# Side-chain replacements in a minibinder against zebrafish thioredoxin domain-containing protein 17

Target, thioredoxin domain-containing protein 17 from Danio rerio: MSKYEEVAVHGYEEFCKAVSDRKGKEIFAYFSGDKDEHGKSWCPDCVKAEPVVRAELPHLPEGTVFIYCQVGDRPYWKDSNNDFKKTLKLTGVPTLLRYGTPQKLVEEECFKADLVRMMFTED

Starting binder, 67 residues: SEKKLIKGIRRLFKLFLLKFKNKAMETGSIKEIKKIFKDEFEKFVRDVIELVPMFLEEEKEEKLKNQ

Predicted complex (target, then binder):
Amino acid sequence: MSKYEEVAVHGYEEFCKAVSDRKGKEIFAYFSGDKDEHGKSWCPDCVKAEPVVRAELPHLPEGTVFIYCQVGDRPYWKDSNNDFKKTLKLTGVPTLLRYGTPQKLVEEECFKADLVRMMFTED
Amino acid sequence: SEKKLIKGIRRLFKLFLLKFKNKAMETGSIKEIKKIFKDEFEKFVRDVIELVPMFLEEEKEEKLKNQ
């Protein structure tokens, strides 16, 4: 059973603080459109991807951090100059990223269990 | 370090291969398979180009600290 830390954050500033607080750790970041009062993201792909990503989390190496980041509402995300697009060069949601590297899954790739498992598995 | 760089490139390459395999197995067209390979390989190349300078700078700083 893998022992990993999960951190939930809202928006770019909280994301940056979560990363800063975990300097030196392996970080996987999952970026999803904000959830409404019923817990449902405005992004259909994000709704589909989340259960797939969560099912694979046990494969994370021990000591790894998983950051679940709600990026903002749909108007914020559609702004091509939002902080996530400017600084992390994200092109879509959902995105699963090995933070600090170019290794990522984008949009429909995030609900392919074998791709997610490969991201999380050592070797 | 060099081992960290090789590991990073290996991760990118394995992901490229799996993405290509999954998409290629969904089509029977040689023309479409060639397009998928080109598209996914170009993404892999861009990822490696982004990754290599990061590790070269890290290695340089590591050597300075060990002097």
């Amino acid at each position: 059973m893998s022992k990993y830390e999960e951190v939930a954050v809202h928006g770019y500033e909280e994301f940056c603080k979560a990363v800063s607080d975990r300097k030196g750790k392996e970080i996987f970041a999952y970026f999803s459109g904000d959830k409404d009062e019923h817990g449902k993201s405005w992004c259909p792909d994000c709704v589909k991807a989340e259960p797939v990503v969560r099912a694979e989390l046990p494969h994370l190496p021990e000591g790894t951090v998983f950051i679940y980041c709600q990026v903002g509402d749909r108007p914020y995300w559609k702004d091509s100059n939002n902080d996530f697009k400017k600084t992390l060069k994200l092109t879509g949601v959902p995105t699963l990223l090995r933070y600090g590297t170019p290794q990522k899954l984008v949009e429909e790739e995030c609900f392919k269990a074998d791709l997610v498992r490969m991201m999380f598995t050592e070797d | 370090s060099e081992k960290k760089l090789i590991k990073g490139i290996r991760r990118l390459f394995k992901l490229f291969l799996l993405k290509f395999k999954n998409k290629a197995m969904e089509t029977g067209s040689i023309k479409e398979i060639k397009k998928i390979f080109k598209d996914e390989f170009e993404k892999f190349v861009r990822d490696v180009i982004e990754l290599v300078p990061m590790f070269l700078e890290e290695e340089k700083e590591e050597k300075l600290k060990n002097q």

The site combined a loop and strand of the target (P102 to L105) with a neighbouring helical surface. Target L105, L115 and M118 offered nonpolar side chains, bordered by acidic E109, D114, E122 and D123. Helix 1 of the starting binder laid L12, L15, L18 and K19 along this surface, while helix 2 placed D47, E50 and L51 against target P102.

Binding was never measured; all structures and outcomes described here were computed. Each trial altered the best design up to that point, called the parent sequence.

## Trial 1: E50W/L51V

E50W/L51V was of interest because it impaired predicted binding. Both helix 2 positions rested on target P102 before and after replacement. Elsewhere, binder R11 gained contacts, including a salt bridge to target D123, while binder L15 lost target L105. The contacts did not reveal which replacement was responsible, and neither was kept.

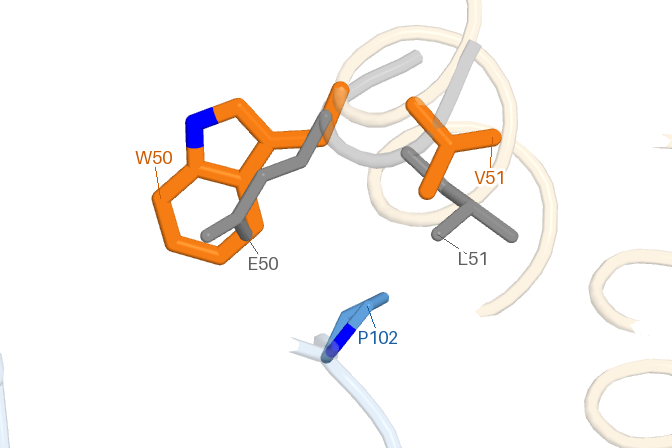
E50W/L51V beside target P102, with old side chains in gray, new ones in orange and target residues in blue. Here and below, any dashes link polar atoms that lie close in one sampled model; the description keeps to bonds found in a majority of the models.

## Trial 2: L15Y/K19E

Compared with the parent sequence, the binder carrying L15Y/K19E showed a large loss of predicted affinity. Binder L15 had lain against target Q103 and L105. Binder K19 had formed a salt bridge with target E109, donated a hydrogen bond to the target K104 backbone and touched target L115. The variant could not be placed reliably and was discarded. Glutamate cannot donate that bond and would probably repel target E109, although the bulkier tyrosine may also have contributed.

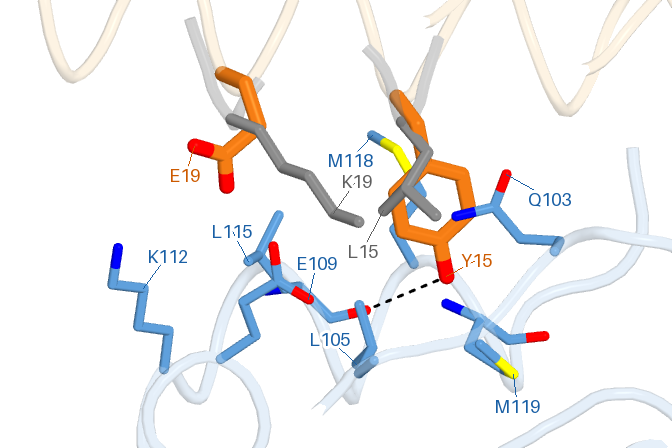
L15Y/K19E with target Q103, L105, E109 and L115.

## Trial 3: F13L/M54K

The F13L/M54K variant was assessed, and its predicted effect was inconsequential. Binder position 13 made no persistent target contact with either side chain, and position 54 only grazed target G100 as methionine or lysine. The parent sequence was retained.

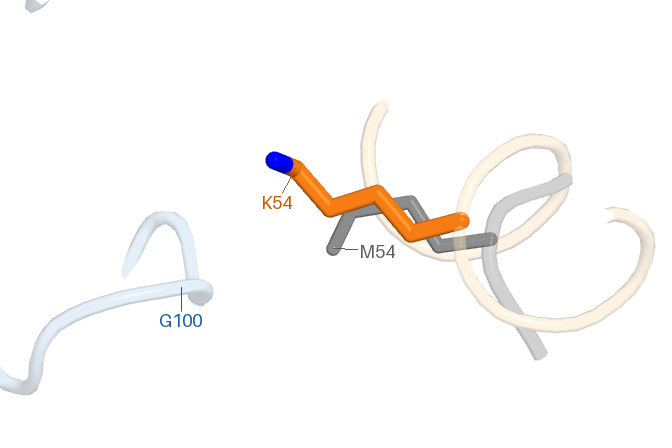
M54K beside target G100.

## Trial 4: L12Q/L15Q

With L12Q/L15Q, the binder was predicted to bind less well. Binder L12 had covered target P102 and Q103, and L15 had covered target Q103 and L105. The glutamines formed hydrogen bonds to target Q103 and the K104 backbone but gave up P102 and L105. Polar groups are costly to remove from water, so the new bonds may not have repaid the lost nonpolar packing. The leucines stayed.

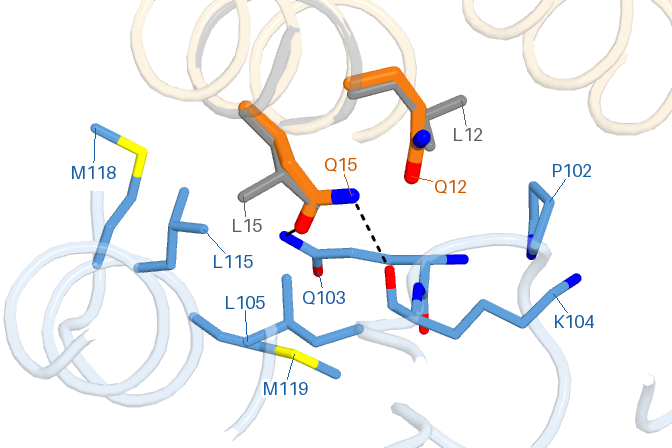
L12Q/L15Q with target P102, Q103, K104 and L105.

## Trial 5: K7R/K38R

K7R/K38R merited attention because it slightly improved predicted binding. Both replacements preserved positive charge. Binder K7 had formed a salt bridge with target E122, which R7 scarcely reached, and position 38 had no lasting target contact in either form. The contacts did not explain the small gain. This variant became the parent sequence.

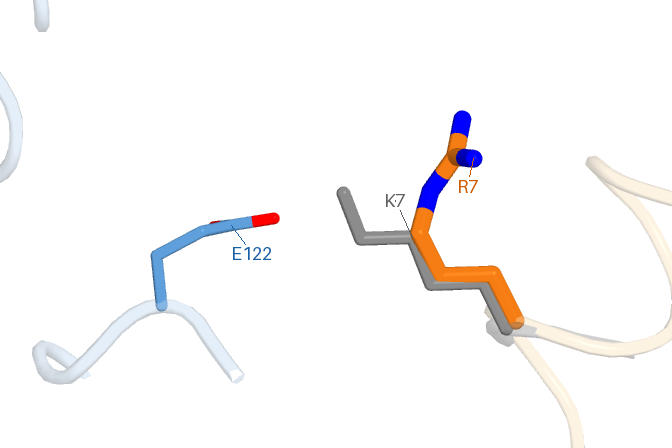
K7R beside target E122.

## Trial 6: R11Y/K19Y

Relative to the parent sequence, R11Y/K19Y showed a steep fall in predicted affinity. Binder R11 had contacted target R98 and Q103 and paired with target E122, while binder K19 had paired with target E109. No dependable binding geometry emerged for the variant, which was dropped. Removing positive charge from an acidic region was a plausible cause, but the two replacements were not separated.

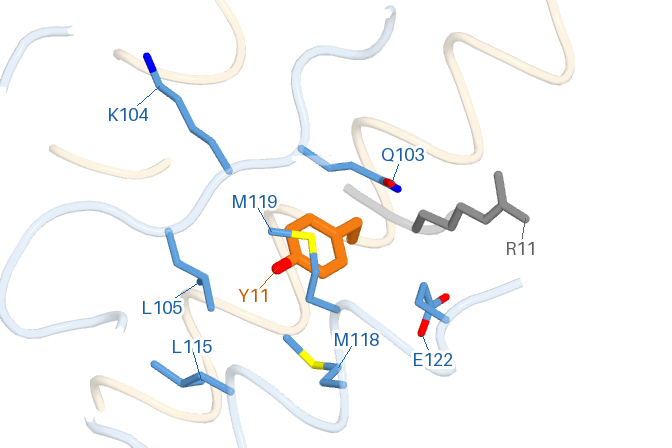
R11Y with target Q103, L105, M118 and E122.

## Trial 7: I6M/K43E/P53G/M54L

On evaluation, I6M/K43E/P53G/M54L was predicted to be beneficial. Binder positions 6, 43 and 53 made no consistent target contact before or after. Binder M54 had rested on target T101, whereas L54 only brushed target G100, T101 and P102. Binder K23 gained a salt bridge to target E109, although binder E40 also approached that like charge. The benefit may have been indirect and could not be assigned to one replacement. All four were carried forward.

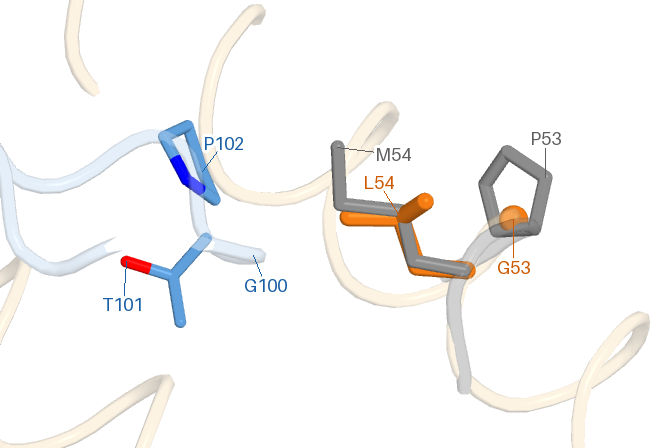
P53G/M54L with target G100, T101 and P102.

## Trial 8: I30E/L51A

As for I30E/L51A, the binder was expected to bind about as well as before. Binder position 30 did not engage the target, and A51 still met target P102, suggesting that the full leucine side chain was dispensable. Binder D47 gained a salt bridge to target K104, while binder E43 neared the like-charged target E109. Neither replacement was adopted.

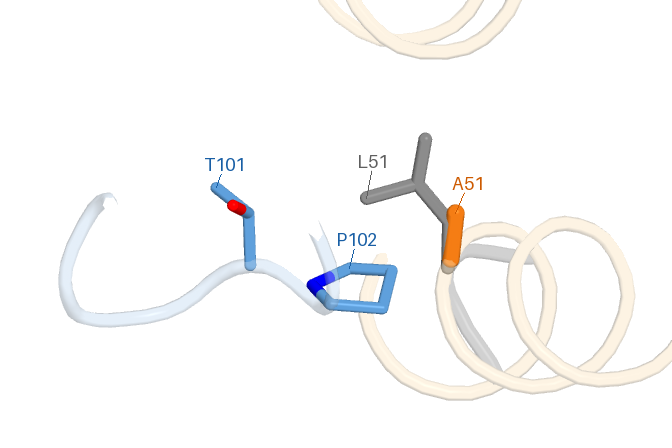
L51A with target T101 and P102.

## Trial 9: L18G/K19N

L18G/K19N was informative because it severely impaired predicted binding. Binder L18 had sat against target D114, L115 and M118, next to the salt bridge made by binder K19. The variant had no trustworthy placement and was set aside. Glycine removes the packing side chain and tends to destabilize helices, while asparagine lacks the reach and charge of lysine. Either change could have caused the loss.

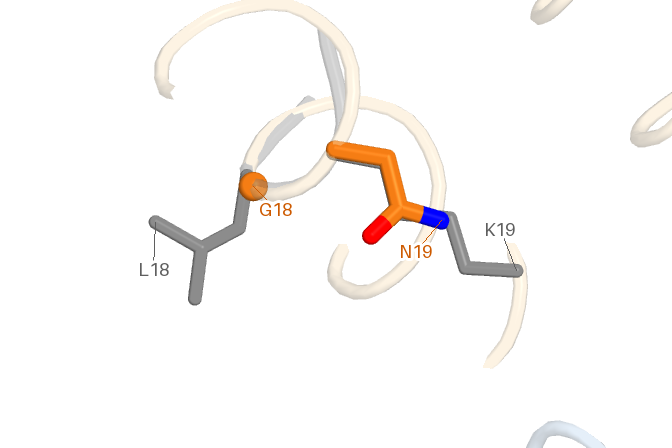
L18G/K19N with the old binder laid onto the new pose and no target residue near enough to draw.

## Trial 10: R7H/R11T

Against the parent sequence, R7H/R11T showed essentially no change in predicted affinity. Binder R7 had skimmed target D123, and binder R11 had lain against the like-charged target R98. Both new residues formed hydrogen bonds to the target D123 backbone. Binder R10 and K14 lost their salt bridges to that residue, with K14 turning to target E122. This acidic edge appeared to accept several arrangements, and the parent sequence stood.

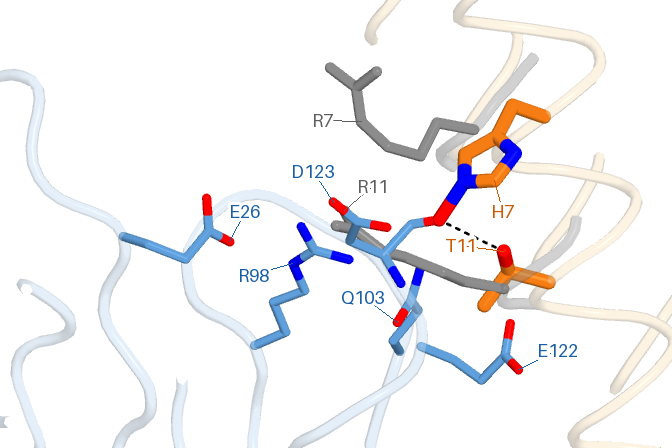
R7H/R11T with target R98, E122 and D123.

## Trial 11: L12Y/L15D/K19V/D47T

The computed verdict on L12Y/L15D/K19V/D47T was strongly detrimental. The original residues had together engaged target P102 to L105, E109 and L115, and the position of the altered binder was uncertain. Aspartate at binder position 15 put a charge where leucine had met target L105, and valine could make neither polar bond of binder K19. Both were plausible causes, though neither was isolated. The set was rejected.

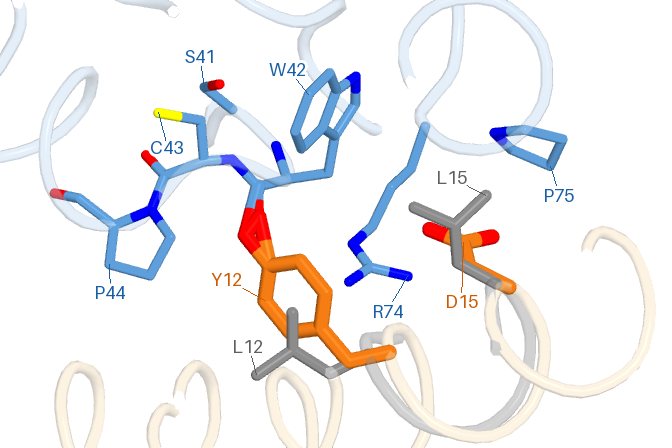
L12Y/L15D with the old binder laid onto the new pose, near target S41, W42, C43 and P44.

## Trial 12: K19S/D47V

With K19S/D47V, predicted binding ended up far weaker. Binder S19 lost the salt bridge to target E109 and the hydrogen bond to the target K104 backbone, and hardly reached target L115. Binder K23 also lost its bridge to E109. Binder V47 still met target P102, as aspartate had, which made the loss of lysine the likelier cause. The variant was not kept.

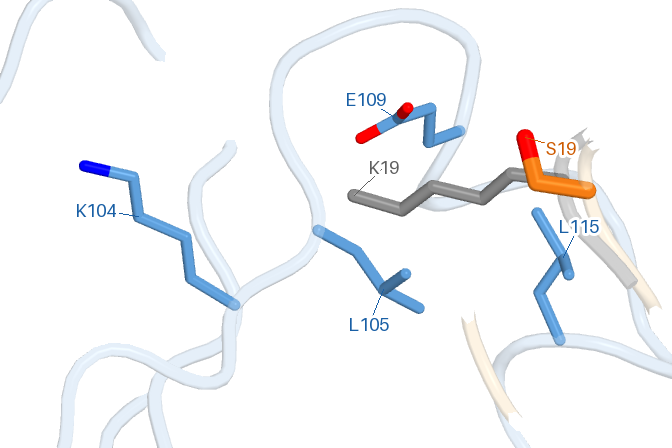
K19S with target K104, L105, E109 and L115.

## Trial 13: R11Q/E32G

R11Q/E32G was of interest because it left predicted binding about the same. Binder position 11 exchanged its contact with target R98 for a hydrogen bond to the target T121 backbone, and position 32 remained outside the interface. Binder L15 shifted from target Q103 and L105 to M118 and M119, perhaps an even trade in packing. The parent sequence was unchanged.

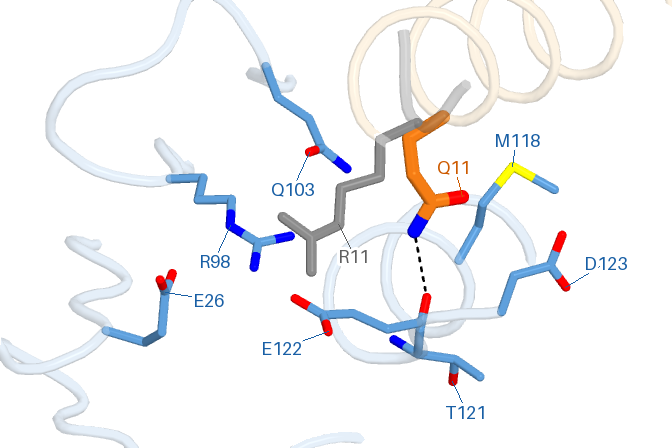
R11Q with target R98, M118 and T121.

## Trial 14: R11Q/L54Q

Compared with the parent sequence, the R11Q/L54Q binder showed similar predicted affinity. Binder Q11 again bonded to the target T121 backbone, and Q54 replaced a glancing loop contact with a hydrogen bond to the target G100 backbone. Such peripheral bonds may offer little advantage over bonds to water. Neither glutamine was retained.

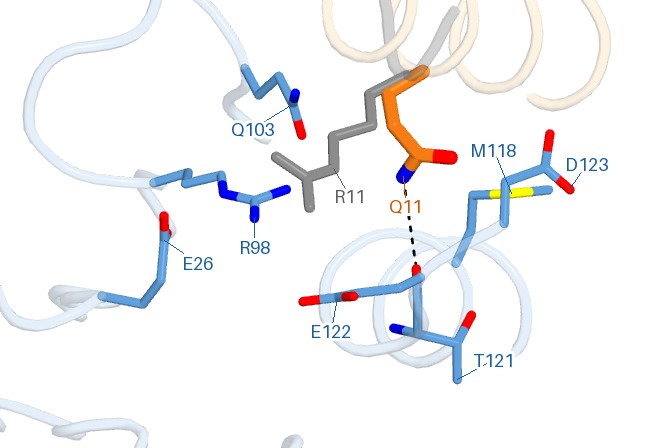
R11Q with target R98, Q103 and T121.

## Trial 15: L15M/E50I

The L15M/E50I variant was evaluated, and its predicted effect was negligible. Binder M15 kept target L105, left Q103 and reached L115, M118 and M119, as suited a flexible nonpolar chain. Binder I50 rested on target P102 as glutamate had. The wider contact brought no net benefit in this pairing, and the parent sequence remained.

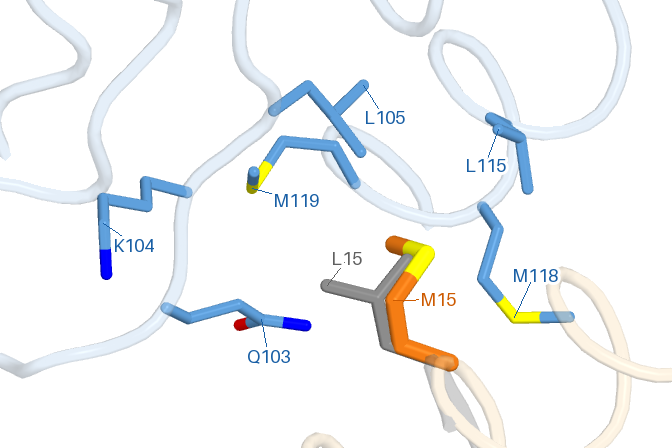
L15M with target L105, L115, M118 and M119.

## Trial 16: E2L/M6I/M25E/D47N

As for E2L/M6I/M25E/D47N, modelled binding stayed much as before. Binder positions 2, 6 and 25 had no regular contact with the target. Binder N47, similar in shape to aspartate, preserved the contact with target P102, suggesting that this packing did not require a charge. None was carried forward.

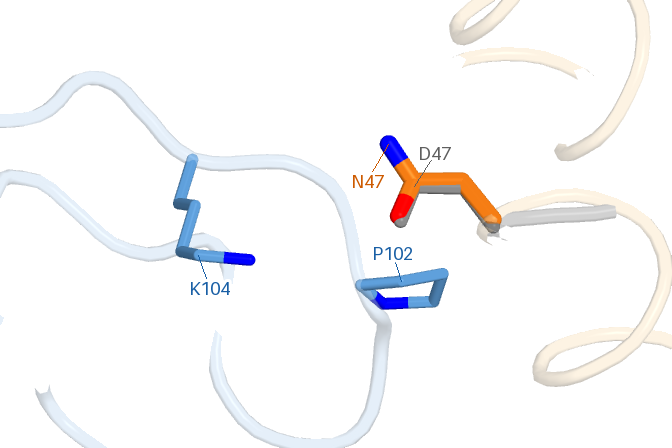
D47N with target P102 and K104.

## Trial 17: D47N/L54M

D47N/L54M merited attention because it hardly moved predicted binding. Binder N47 again met target P102, and M54, like leucine, only skirted the target loop at G100. The salt bridge from binder K23 to target E109 disappeared, implying that it was not essential. The parent sequence was kept.

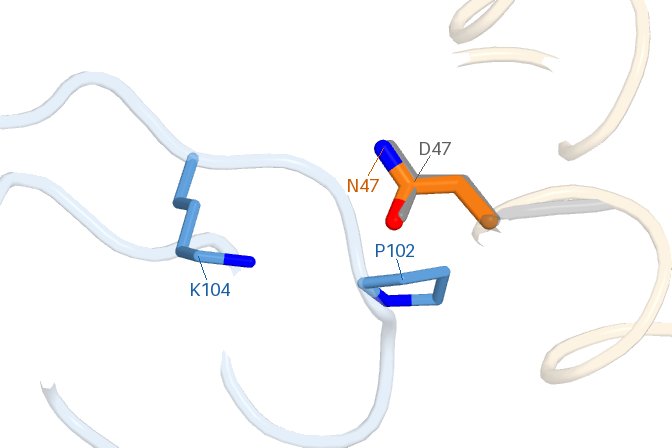
D47N beside target P102 and K104.

## Trial 18: N22V/E32R

Relative to the parent sequence, the binder carrying N22V/E32R showed a gain in predicted affinity. Binder N22 had formed a hydrogen bond with target D114, whereas V22 leaned on target K112, whose long side chain offers nonpolar surface. Binder K23 gained packing against target E109, and binder D47 paired with target K104. Binder position 32 made no stable contact, so valine was the more direct explanation, but the charge reversal could have acted at a distance. Both replacements entered the parent sequence.

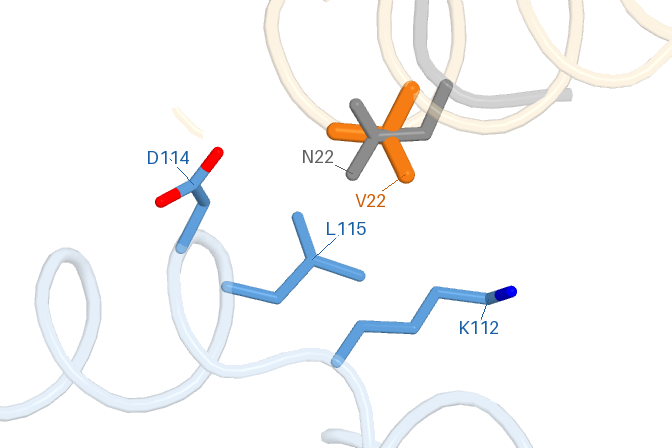
N22V with target K112, D114 and L115.

## Trial 19: K4E/E50Y

The computed verdict on K4E/E50Y was detrimental. Binder position 4 stayed out of the interface, and Y50 still met target P102. However, binder L15 lost target L105, and binder D47 lost its salt bridge to target K104. As with tryptophan in trial 1, an aromatic ring at position 50 may have shifted the binder, although neither was tested alone. The variant was discarded.

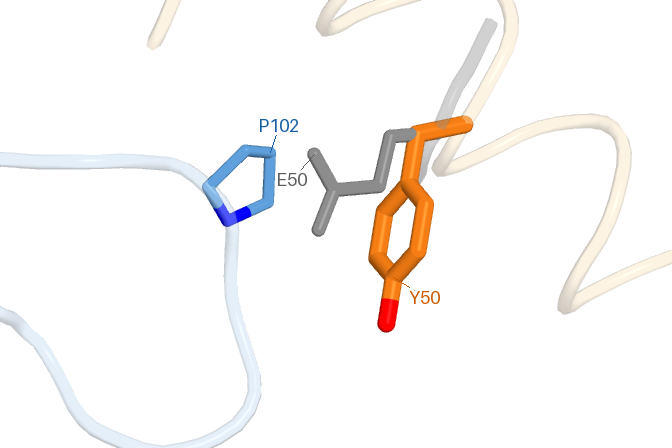
E50Y beside target P102.

## Final design and site preferences

The best design carried I6M/K7R/N22V/E32R/K38R/K43E/P53G/M54L, from trials 5, 7 and 18, and was predicted to bind far better than the starting binder.

Final sequence: SEKKLMRGIRRLFKLFLLKFKVKAMETGSIKRIKKIFRDEFEEFVRDVIELVGLFLEEEKEEKLKNQ

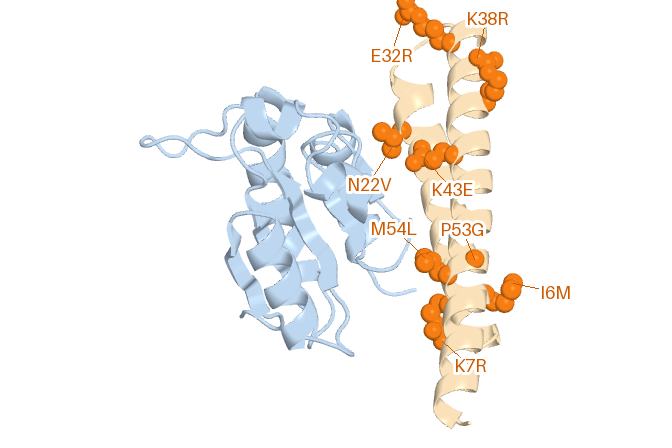
The final complex, with the target in pale blue, the binder in pale orange and side chains differing from the start as orange spheres.

The predictions favored an interface carried by helix 1, with leucines at binder positions 12, 15 and 18 covering target P102, Q103, L105, L115 and M118. Methionine was tolerated at 15. They also favored lysine at binder position 19, long enough to lie against target L115 while bonding to E109 and the K104 backbone. Every variant lacking that lysine fared far worse, though each carried other replacements. Valine at binder position 22, facing target K112, was favored together with arginine at 32.

The margins were more permissive. Binder position 11 accepted arginine, threonine or glutamine. Around target P102, the binder accepted aspartate or asparagine at 47, glutamate or isoleucine at 50, and leucine or alanine at 51. Added hydrogen bonds at the margins brought no clear gain.

On the evidence of combined replacements, the predictions favored avoiding any change to binder K19, glutamine or tyrosine at 12 and 15, aspartate at 15, glycine at 18, and large aromatic side chains at 50.